User: The target is a DUF3969 family protein from Lachnospiraceae.

Target sequence: MLLNKREGKNMKIEQVNFRKKSSDEKILLLMIVGALTALRERKVSVDEMSYFLFHPGMISKLKQKHCRKEILRIVREGCELEDIEDLVPEALPEAVDELYRRAMKLLGEMEEEKRHVWVKIKK

Starting minibinder: MSLLLRYELKLPGGYIATVAFHGDRVRVKVYNEDDNKSRWMTPPRPRALVKARILEIVREALRKFGLPEDFDEENLKRLSS

Predicted complex (target, then binder):
């Protein structure tokens, strides 16, 4: 069931453009918080999150887009989690928790977005 | 703030090596900005953390991964925490 009659099975998530860099940064930060929450709750692995968000290609792209430095630092430290897991596994929970607290603090400092749909699923 | 002492070396072809130290352990990673994943190994930690020893760790990793070893040694930098 992968063709036309199967549109409900081929979901494509689309971010609605906010026309502001800070709005795009808020979406990214929500994804970061989601990933860190899932790591804190042990619902995903560090390796899985390294394919989702915490990978070197993400760092390079965010630098090119001039993403705010605190978000860039959080992503860089997120990429470090695999090293911590391997070298100092007993420190991994606190490392994840520290990133989570920083991401949540930054999220709380950001302005409220306009009241409109942010994300939709494309046919 | 990193728990790890880390160094970075920019390599030809868009590759980057990082070396992370903790206690008597070391982890070296090599990745390309166009790749989403890194390759890594855990060589023995050198007794002294001097430039020449860190570069030897990187060269060993590059040989193991089959990557070019022609880099500028002056590109090595310590990453701030």
């Amino acid at each position: 069931m992968l063709l036309n009659k199967r549109e409900g099975k081929n979901m494509k998530i689309e971010q609605v453009n906010f026309r502001k860099k800070s709005s795009d940064e808020k979406i990214l930060l929500l994804m970061i918080v989601g990933a860190l929450t899932a790591l804190r709750e042990r619902k995903v692995s560090v390796d899985e999150m390294s394919y989702f968000l915490f990978h070197p290609g993400m760092i390079s792209k965010l630098k090119q887009k001039h993403c705010r430095k605190e978000i860039l630092r959080i992503v860089r430290e997120g990429c470090e989690l695999e090293d911590i897991e391997d070298l100092v596994p007993e420190a991994l929970p606190e490392a994840v928790d520290e990133l989570y607290r920083r991401a949540m603090k930054l999220l709380g400092e950001m302005e409220e977005e306009k009241r409109h749909v942010w994300v939709k699923i494309k046919k | 703030m990193s728990l790890l002492l880390r160094y970075e070396l920019k390599l030809p072809g868009g590759y980057i090596a990082t070396v992370a130290f903790h206690g008597d352990r070391v982890r070296v990673k090599v990745y390309n900005e166009d790749d989403n994943k890194s390759r890594w190994m855990t060589p023995p930690r050198p007794r002294a953390l001097v430039k020449a020893r860190i570069l030897e760790i990187v060269r060993e990793a590059l040989r193991k991964f089959g990557l070019p070893e022609d880099f500028d040694e002056e590109n090595l930098k310590r990453l701030s925490s």

Expert: All structures and outcomes here are computed predictions, with no lab measurement behind them.

User: What does Ser2Ile/His22Arg/Arg27Trp do to the binder?

Expert: It underperforms the starting design in silico by a wide margin and cannot be placed reliably on the target. In the parent, binder His22 rests against target Val88, and binder Arg27 forms salt bridges with target Glu82, Asp83 and Asp86. Tryptophan cannot balance that negative charge, a plausible cause, though the substitutions are not tested separately.

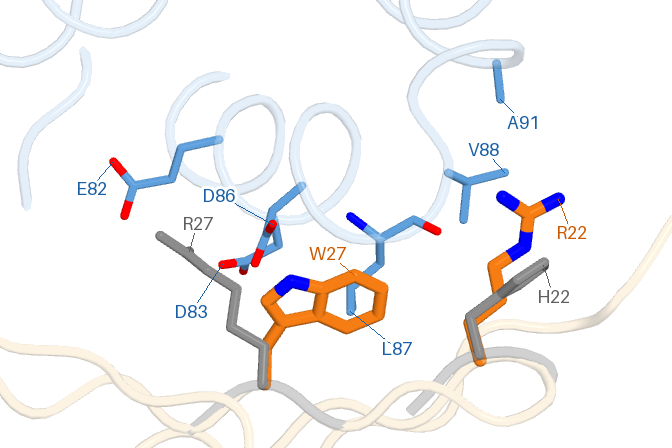
Arg27Trp and His22Arg overlaid on the parent's pose, with old side chains gray, new ones orange and target residues, including Glu82, Asp83, Asp86 and Val88, blue. Each close-up shows one of several predicted models, with close polar atoms joined by dashes; the text follows the consensus of the predictions, so the two can differ.

User: And His22Phe/Arg27His/Trp40His?

Expert: This is a much poorer predicted binder, again with no dependable pose. Histidine is shorter than arginine and mostly neutral, so it probably cannot replace binder Arg27's salt bridges.

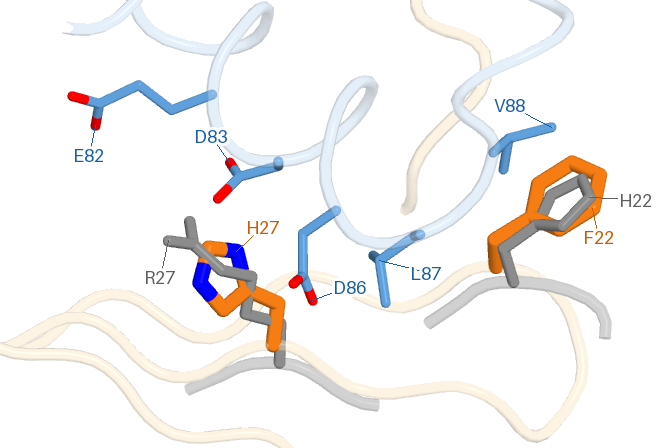
Arg27His and His22Phe with target Glu82, Asp83, Asp86 and Val88.

User: What about Leu4Phe/Arg27Ser/Tyr31Ile?

Expert: It is expected to be a far weaker binder, and its placement is uncertain. Serine removes the charge at binder position 27, while the other substitutions alter Leu4, which lies against target Asp83, Ile84 and Leu87, and Tyr31, which meets target Pro56. Any of these could contribute.

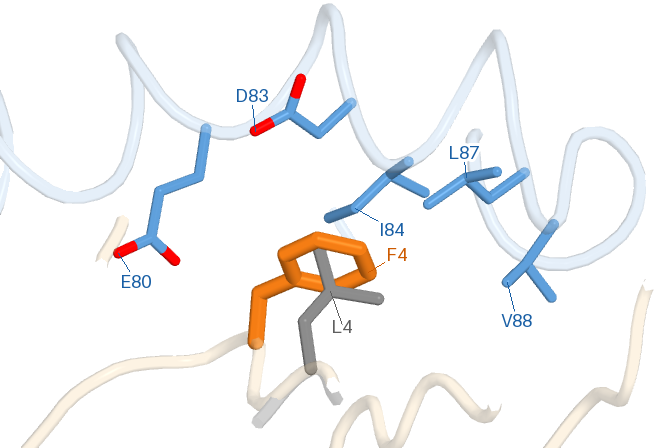
Leu4Phe with target Asp83, Ile84 and Leu87.

User: How does Ala20Tyr/Arg25Val/Glu33Leu fare?

Expert: It underperforms heavily in silico, with no trustworthy pose. The parent's Arg25 pairs with target Asp86 and hydrogen-bonds to the backbone of Asp86 and Leu87, which valine's side chain cannot do. Binder Tyr20 may also crowd a spot where alanine just reaches the target.

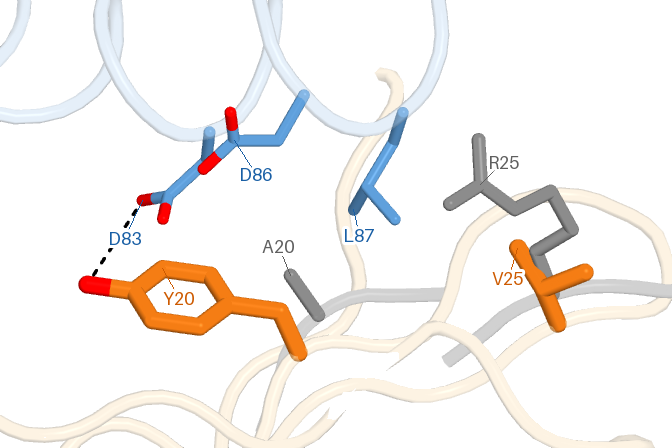
Arg25Val and Ala20Tyr with target Asp83, Asp86 and Leu87.

User: What happens with Tyr15Arg/Arg39Gln/Val50Thr?

Expert: This is a much better predicted binder and becomes the parent. None of these positions holds a lasting target contact before or after, so the effect seems indirect. The pose moves: binder Tyr31 gains a hydrogen bond to the backbone of target Gly57, binder Arg6 switches its salt bridge from target Glu80 to Asp83, and binder Lys29 lets go of Asp83.

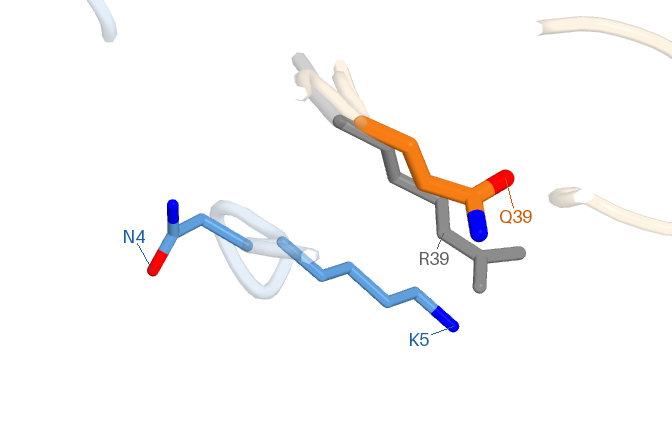
Arg39Gln with target Asn4 and Lys5, the old binder overlaid on the new pose.

User: And His22Trp/Arg25Ile/Lys64Ile?

Expert: The variant falls far below the new parent in silico. Binder Ile25 still touches target Leu87 but loses arginine's backbone hydrogen bonds. Binder Trp22 spreads onto target Glu80, Asp83 and Ile84 as binder Leu4 loses them, suggesting that the large ring displaces it.

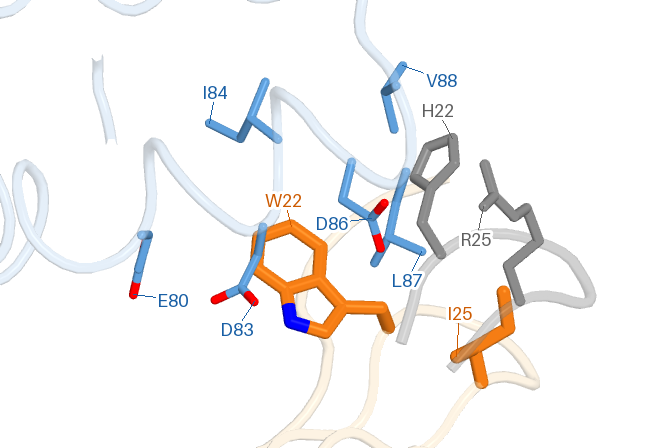
His22Trp and Arg25Ile with target Glu80, Asp83, Ile84, Asp86 and Leu87.

User: What does Ser2Pro/Ile16Val/Ser81Asn do?

Expert: It performs about the same in silico, so the parent stays. Binder position 2 trades a hydrogen bond to target Glu80 for packing against Ile84 and Ala91, and binder Val16 settles against target Pro56. The gains and losses may cancel.

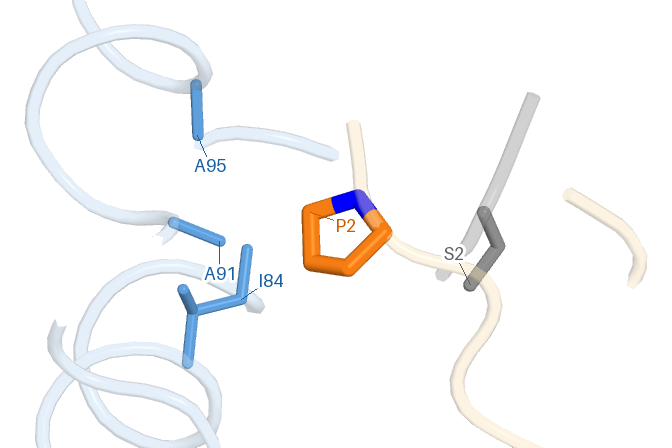
Ser2Pro with target Ile84, Ala91 and Ala95, the old binder overlaid on the new pose.

User: How about Leu3Phe/Gln39Pro/Lys64Met?

Expert: A much weaker binder is expected. Binder Phe3 gains contact with target Ile84, Ala91, Glu94 and Ala95, but the pose shifts and binder Tyr31 leaves target Gly57. Proline at 39 lacks a backbone NH and may also distort its strand in the binder.

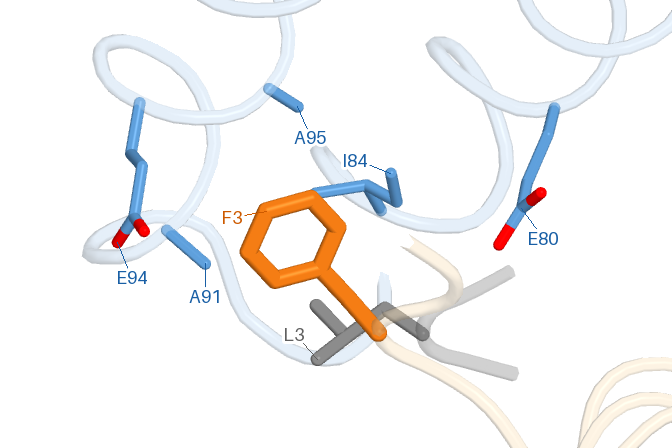
Leu3Phe with target Ile84, Ala91, Glu94 and Ala95.

User: And Leu3Met/Ala20Phe/Phe21Glu?

Expert: It is a far poorer predicted binder, with no convincing pose. The parent's Ala20 sits against target Asp83, where a ring may not fit. Replacing Phe21, which only grazes target Leu87, with a charged residue could also unsettle the binder's fold.

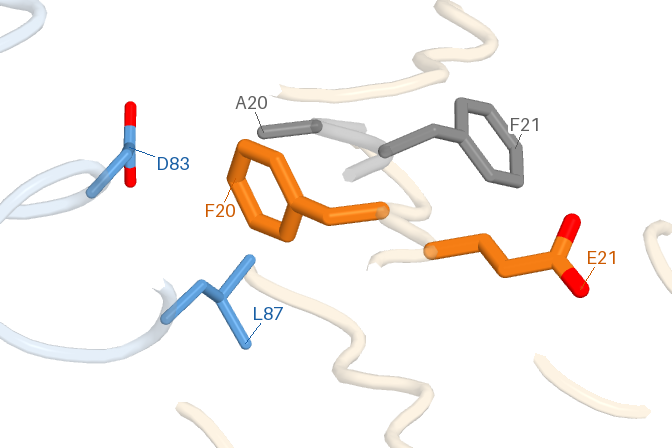
Ala20Phe and Phe21Glu with target Asp83 and Leu87.

User: What about Leu4Ile/Lys29Arg/Lys64Arg?

Expert: It underperforms sharply in silico, although each substitution is conservative. Binder Arg29 keeps the salt bridge to target Glu82, and position 64 stays off the interface. Binder Ile4 holds target Asp83 and Ile84 but loses Glu80 and Leu87, so leucine's shape may matter.

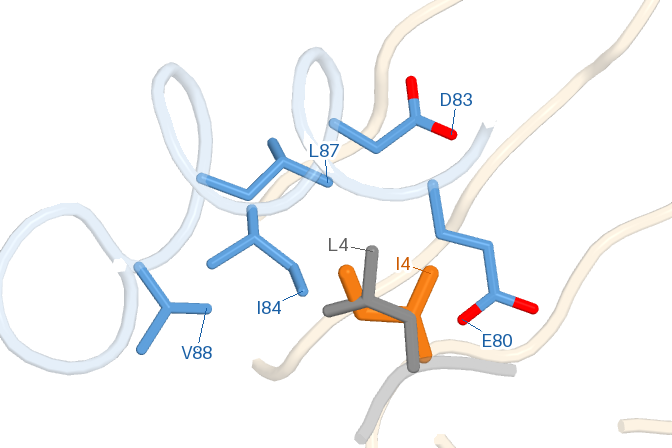
Leu4Ile with target Glu80, Asp83, Ile84 and Leu87.

User: How does Val26Leu/Asn36Asp/Glu60Asp compare?

Expert: It is expected to be a much weaker binder. The parent's Asn36 lies against target Tyr51 and His55 and hydrogen-bonds to Tyr51's backbone. Aspartate lacks the amide NH2 that probably donates this bond, and it only brushes those residues. Binder Tyr31 also loses target Gly57.

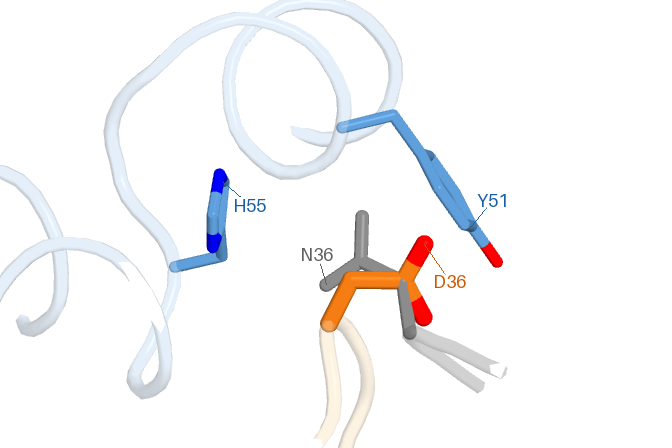
Asn36Asp with target Tyr51 and His55.

User: And Met1Pro/Glu33Ile/Ser80Asn?

Expert: This outperforms the parent in silico and replaces it. Binder Ile33 lies against target Gly57 as glutamate did, and a nonpolar side chain may suit that close approach better. Binder Leu3 gains packing against target Val88, while Pro1 and Asn80 make no lasting contact. No single substitution can be credited.

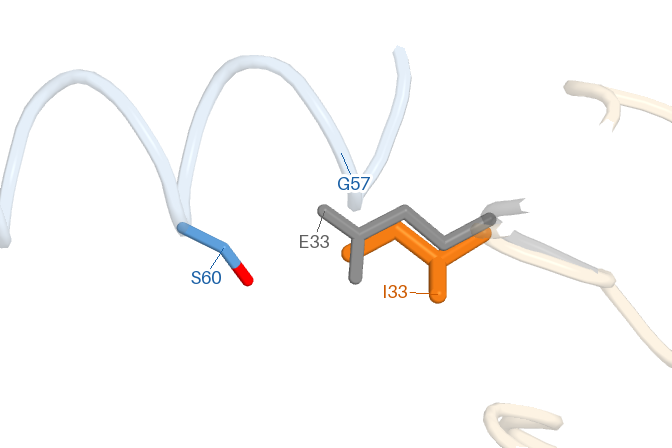
Glu33Ile with target Gly57 and Ser60.

User: What happens with Lys37Glu/Glu56Ser/Ser81Asn?

Expert: The result is a much poorer predicted binder. Binder position 37 goes from grazing target Arg6 to grazing Tyr51, position 81 loses faint contact with target Glu77 and Glu80, and position 56 stays clear. These small differences do not explain the drop.

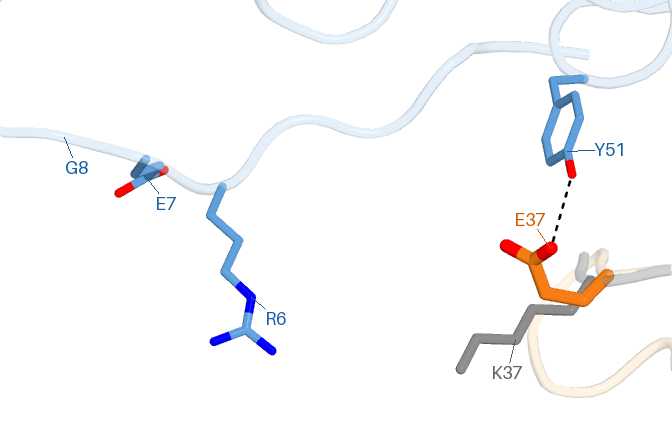
Lys37Glu with target Arg6, Glu7 and Tyr51.

User: How about Arg27Gln/Ile33Thr/Ser38Met?

Expert: It underperforms in silico. Binder Gln27 hydrogen-bonds to target Asp86 but gives up arginine's salt bridges, perhaps partly offset by new ones from binder Lys29 to Asp83 and Asp86. Binder Thr33 stays against target Gly57, while Met38 loses the backbone-to-backbone hydrogen bond that serine made with target Arg6.

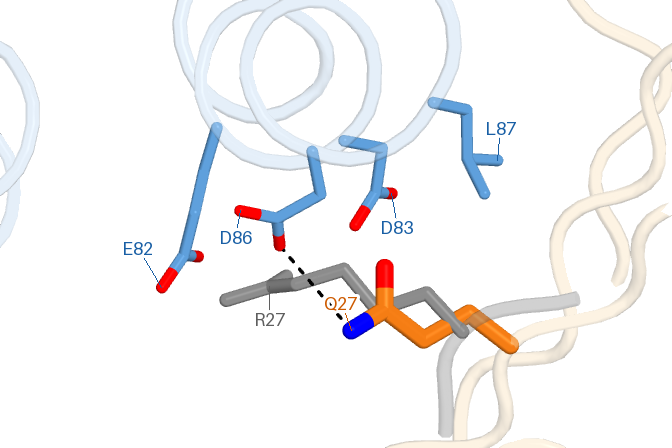
Arg27Gln with target Glu82, Asp83, Asp86 and Leu87.

User: And Lys29Gln/Trp40Ala/Ser81Asn?

Expert: A weaker binder is expected. Binder Gln29 loses the salt bridge to target Glu82, and Ala40 loses tryptophan's packing against target Asn4 and Arg6. Removing the positive charge that Lys29 held near target Arg6 apparently does not compensate.

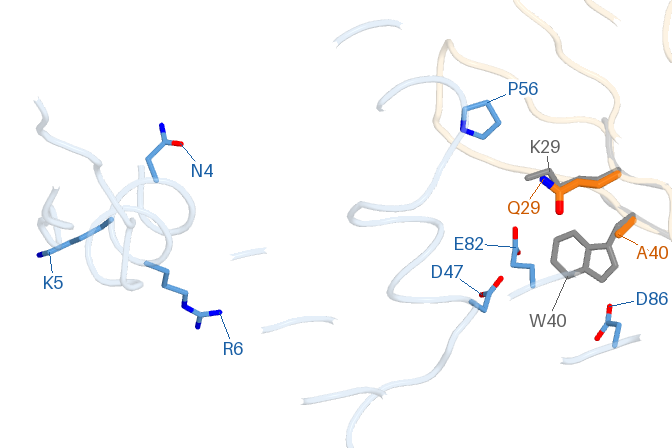
Trp40Ala and Lys29Gln with target Asn4, Arg6 and Glu82.

User: What does Arg25His/Val26Ala/Lys37Tyr do?

Expert: It underperforms greatly in silico. Binder His25 loses the hydrogen bonds to the backbone of target Asp86 and Leu87, probably for lack of reach. Binder Tyr37 gains packing against target Lys5, but Tyr31 loses its hydrogen bonds to target His55 and Gly57.

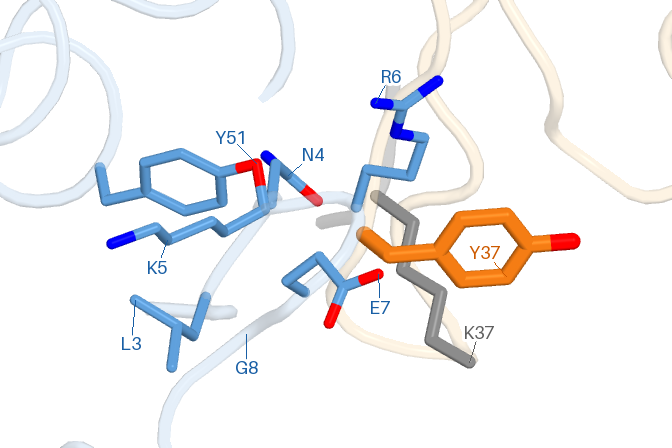
Lys37Tyr with target Lys5, Arg6 and Tyr51.

User: What about Leu4Glu/Asn36Leu/Thr42Gln?

Expert: This is a far poorer predicted binder. Binder Glu4 abandons leucine's contacts with target Asp83 and Ile84, plausibly repelled by the acidic surface. Binder Leu36 still touches target Tyr51 but loses both the hydrogen bond to its backbone and contact with His55.

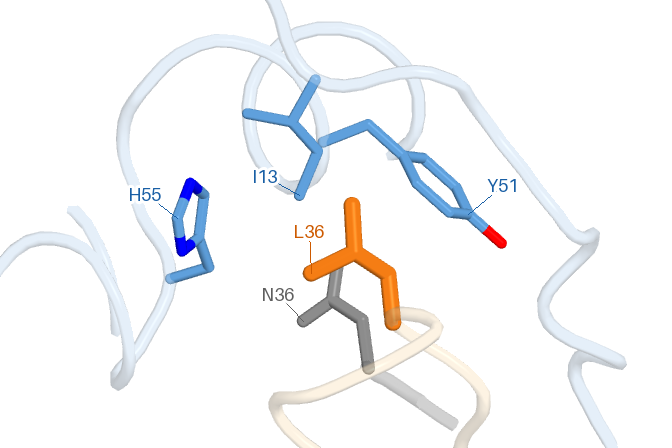
Asn36Leu with target Ile13, Tyr51 and His55.

User: And Arg25Ala/Gln39Lys/Lys64Gln?

Expert: It is expected to be a much weaker binder. Binder Ala25 cannot make arginine's hydrogen bonds to target Asp86 and Leu87, and binder Arg27 loses its salt bridge to target Glu82. Binder Lys39 also loses glutamine's light contact with target Asn4 and Lys5.

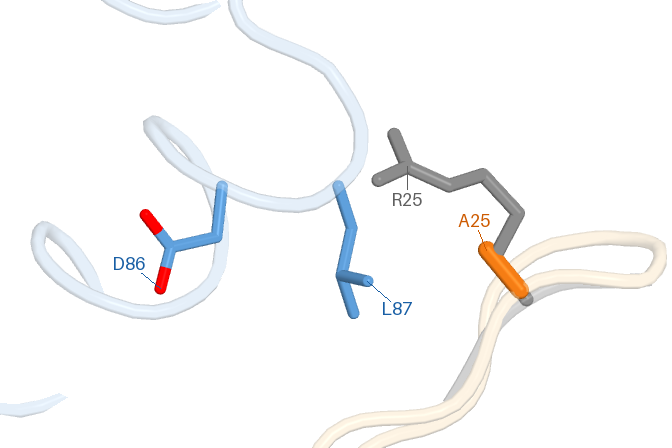
Arg25Ala with target Asp86 and Leu87.

User: How does Leu3Ile/Ala20Val/Gln39Lys fare?

Expert: In silico, it underperforms by a large margin. Binder Ile3 keeps target Val88 but loses Ile84, and Lys39 again leaves target Asn4 and Lys5. Binder Val20 adds contact with target Leu87, yet its bulk may drive the pose shift, in which binder Arg25 loses its hydrogen bond to target Asp86 and Arg27 and Lys29 stop packing against Glu82.

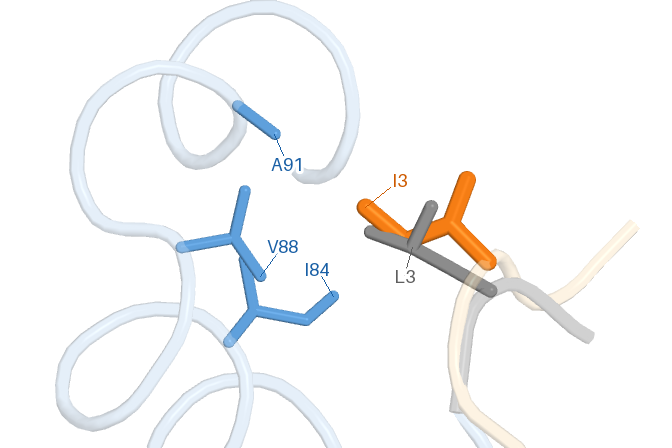
Leu3Ile with target Ile84, Val88 and Ala91.

User: Which design is best overall, and what does this target want?

Expert: The best carries Tyr15Arg/Arg39Gln/Val50Thr and Met1Pro/Glu33Ile/Ser80Asn. It is a much better predicted binder than the starting design, with a confidently modelled interface.

Final sequence: PSLLLRYELKLPGGRIATVAFHGDRVRVKVYNIDDNKSQWMTPPRPRALTKARILEIVREALRKFGLPEDFDEENLKRLNS

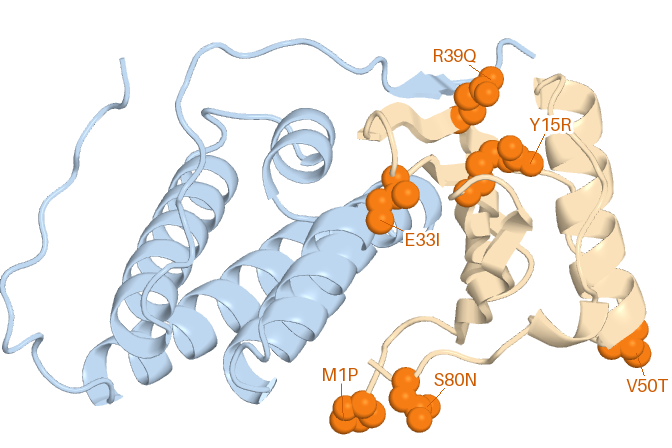
The final complex, with the target pale blue, the binder pale orange and side chains that differ from the start as orange spheres.

Substitutions always come in groups, so preferences at single positions are inferences. The predictions favor positive side chains facing the target's acidic helix: binder Arg27 at Glu82, Asp83 and Asp86, Lys29 at Glu82, and Arg6 at Asp83. They also favor the long hydrogen-bond donor Arg25 at the backbone of target Asp86 and Leu87. Every variant replacing Arg25 or Arg27 underperforms in silico.

Nearby, target Ile84, Leu87 and Val88 seem to suit moderate bulk, supplied by binder Leu3, Leu4 and His22, with a small Ala20 against target Asp83.

Further along the interface, the predictions favor hydrogen-bonding side chains, binder Tyr31 at target His55 and Gly57 and binder Asn36 at target Tyr51, with nonpolar Ile33 against Gly57. Binder Ser38 pairs its backbone with target Arg6, the ring of Trp40 covers target Asn4 and Arg6, and neutral Gln39 sits beside target Lys5.

The predictions argue against removing the charges that face the acidic helix, enlarging binder positions 20 and 22, placing an acid at 4 or 36, and adding packing at the cost of hydrogen bonds to the target's backbone.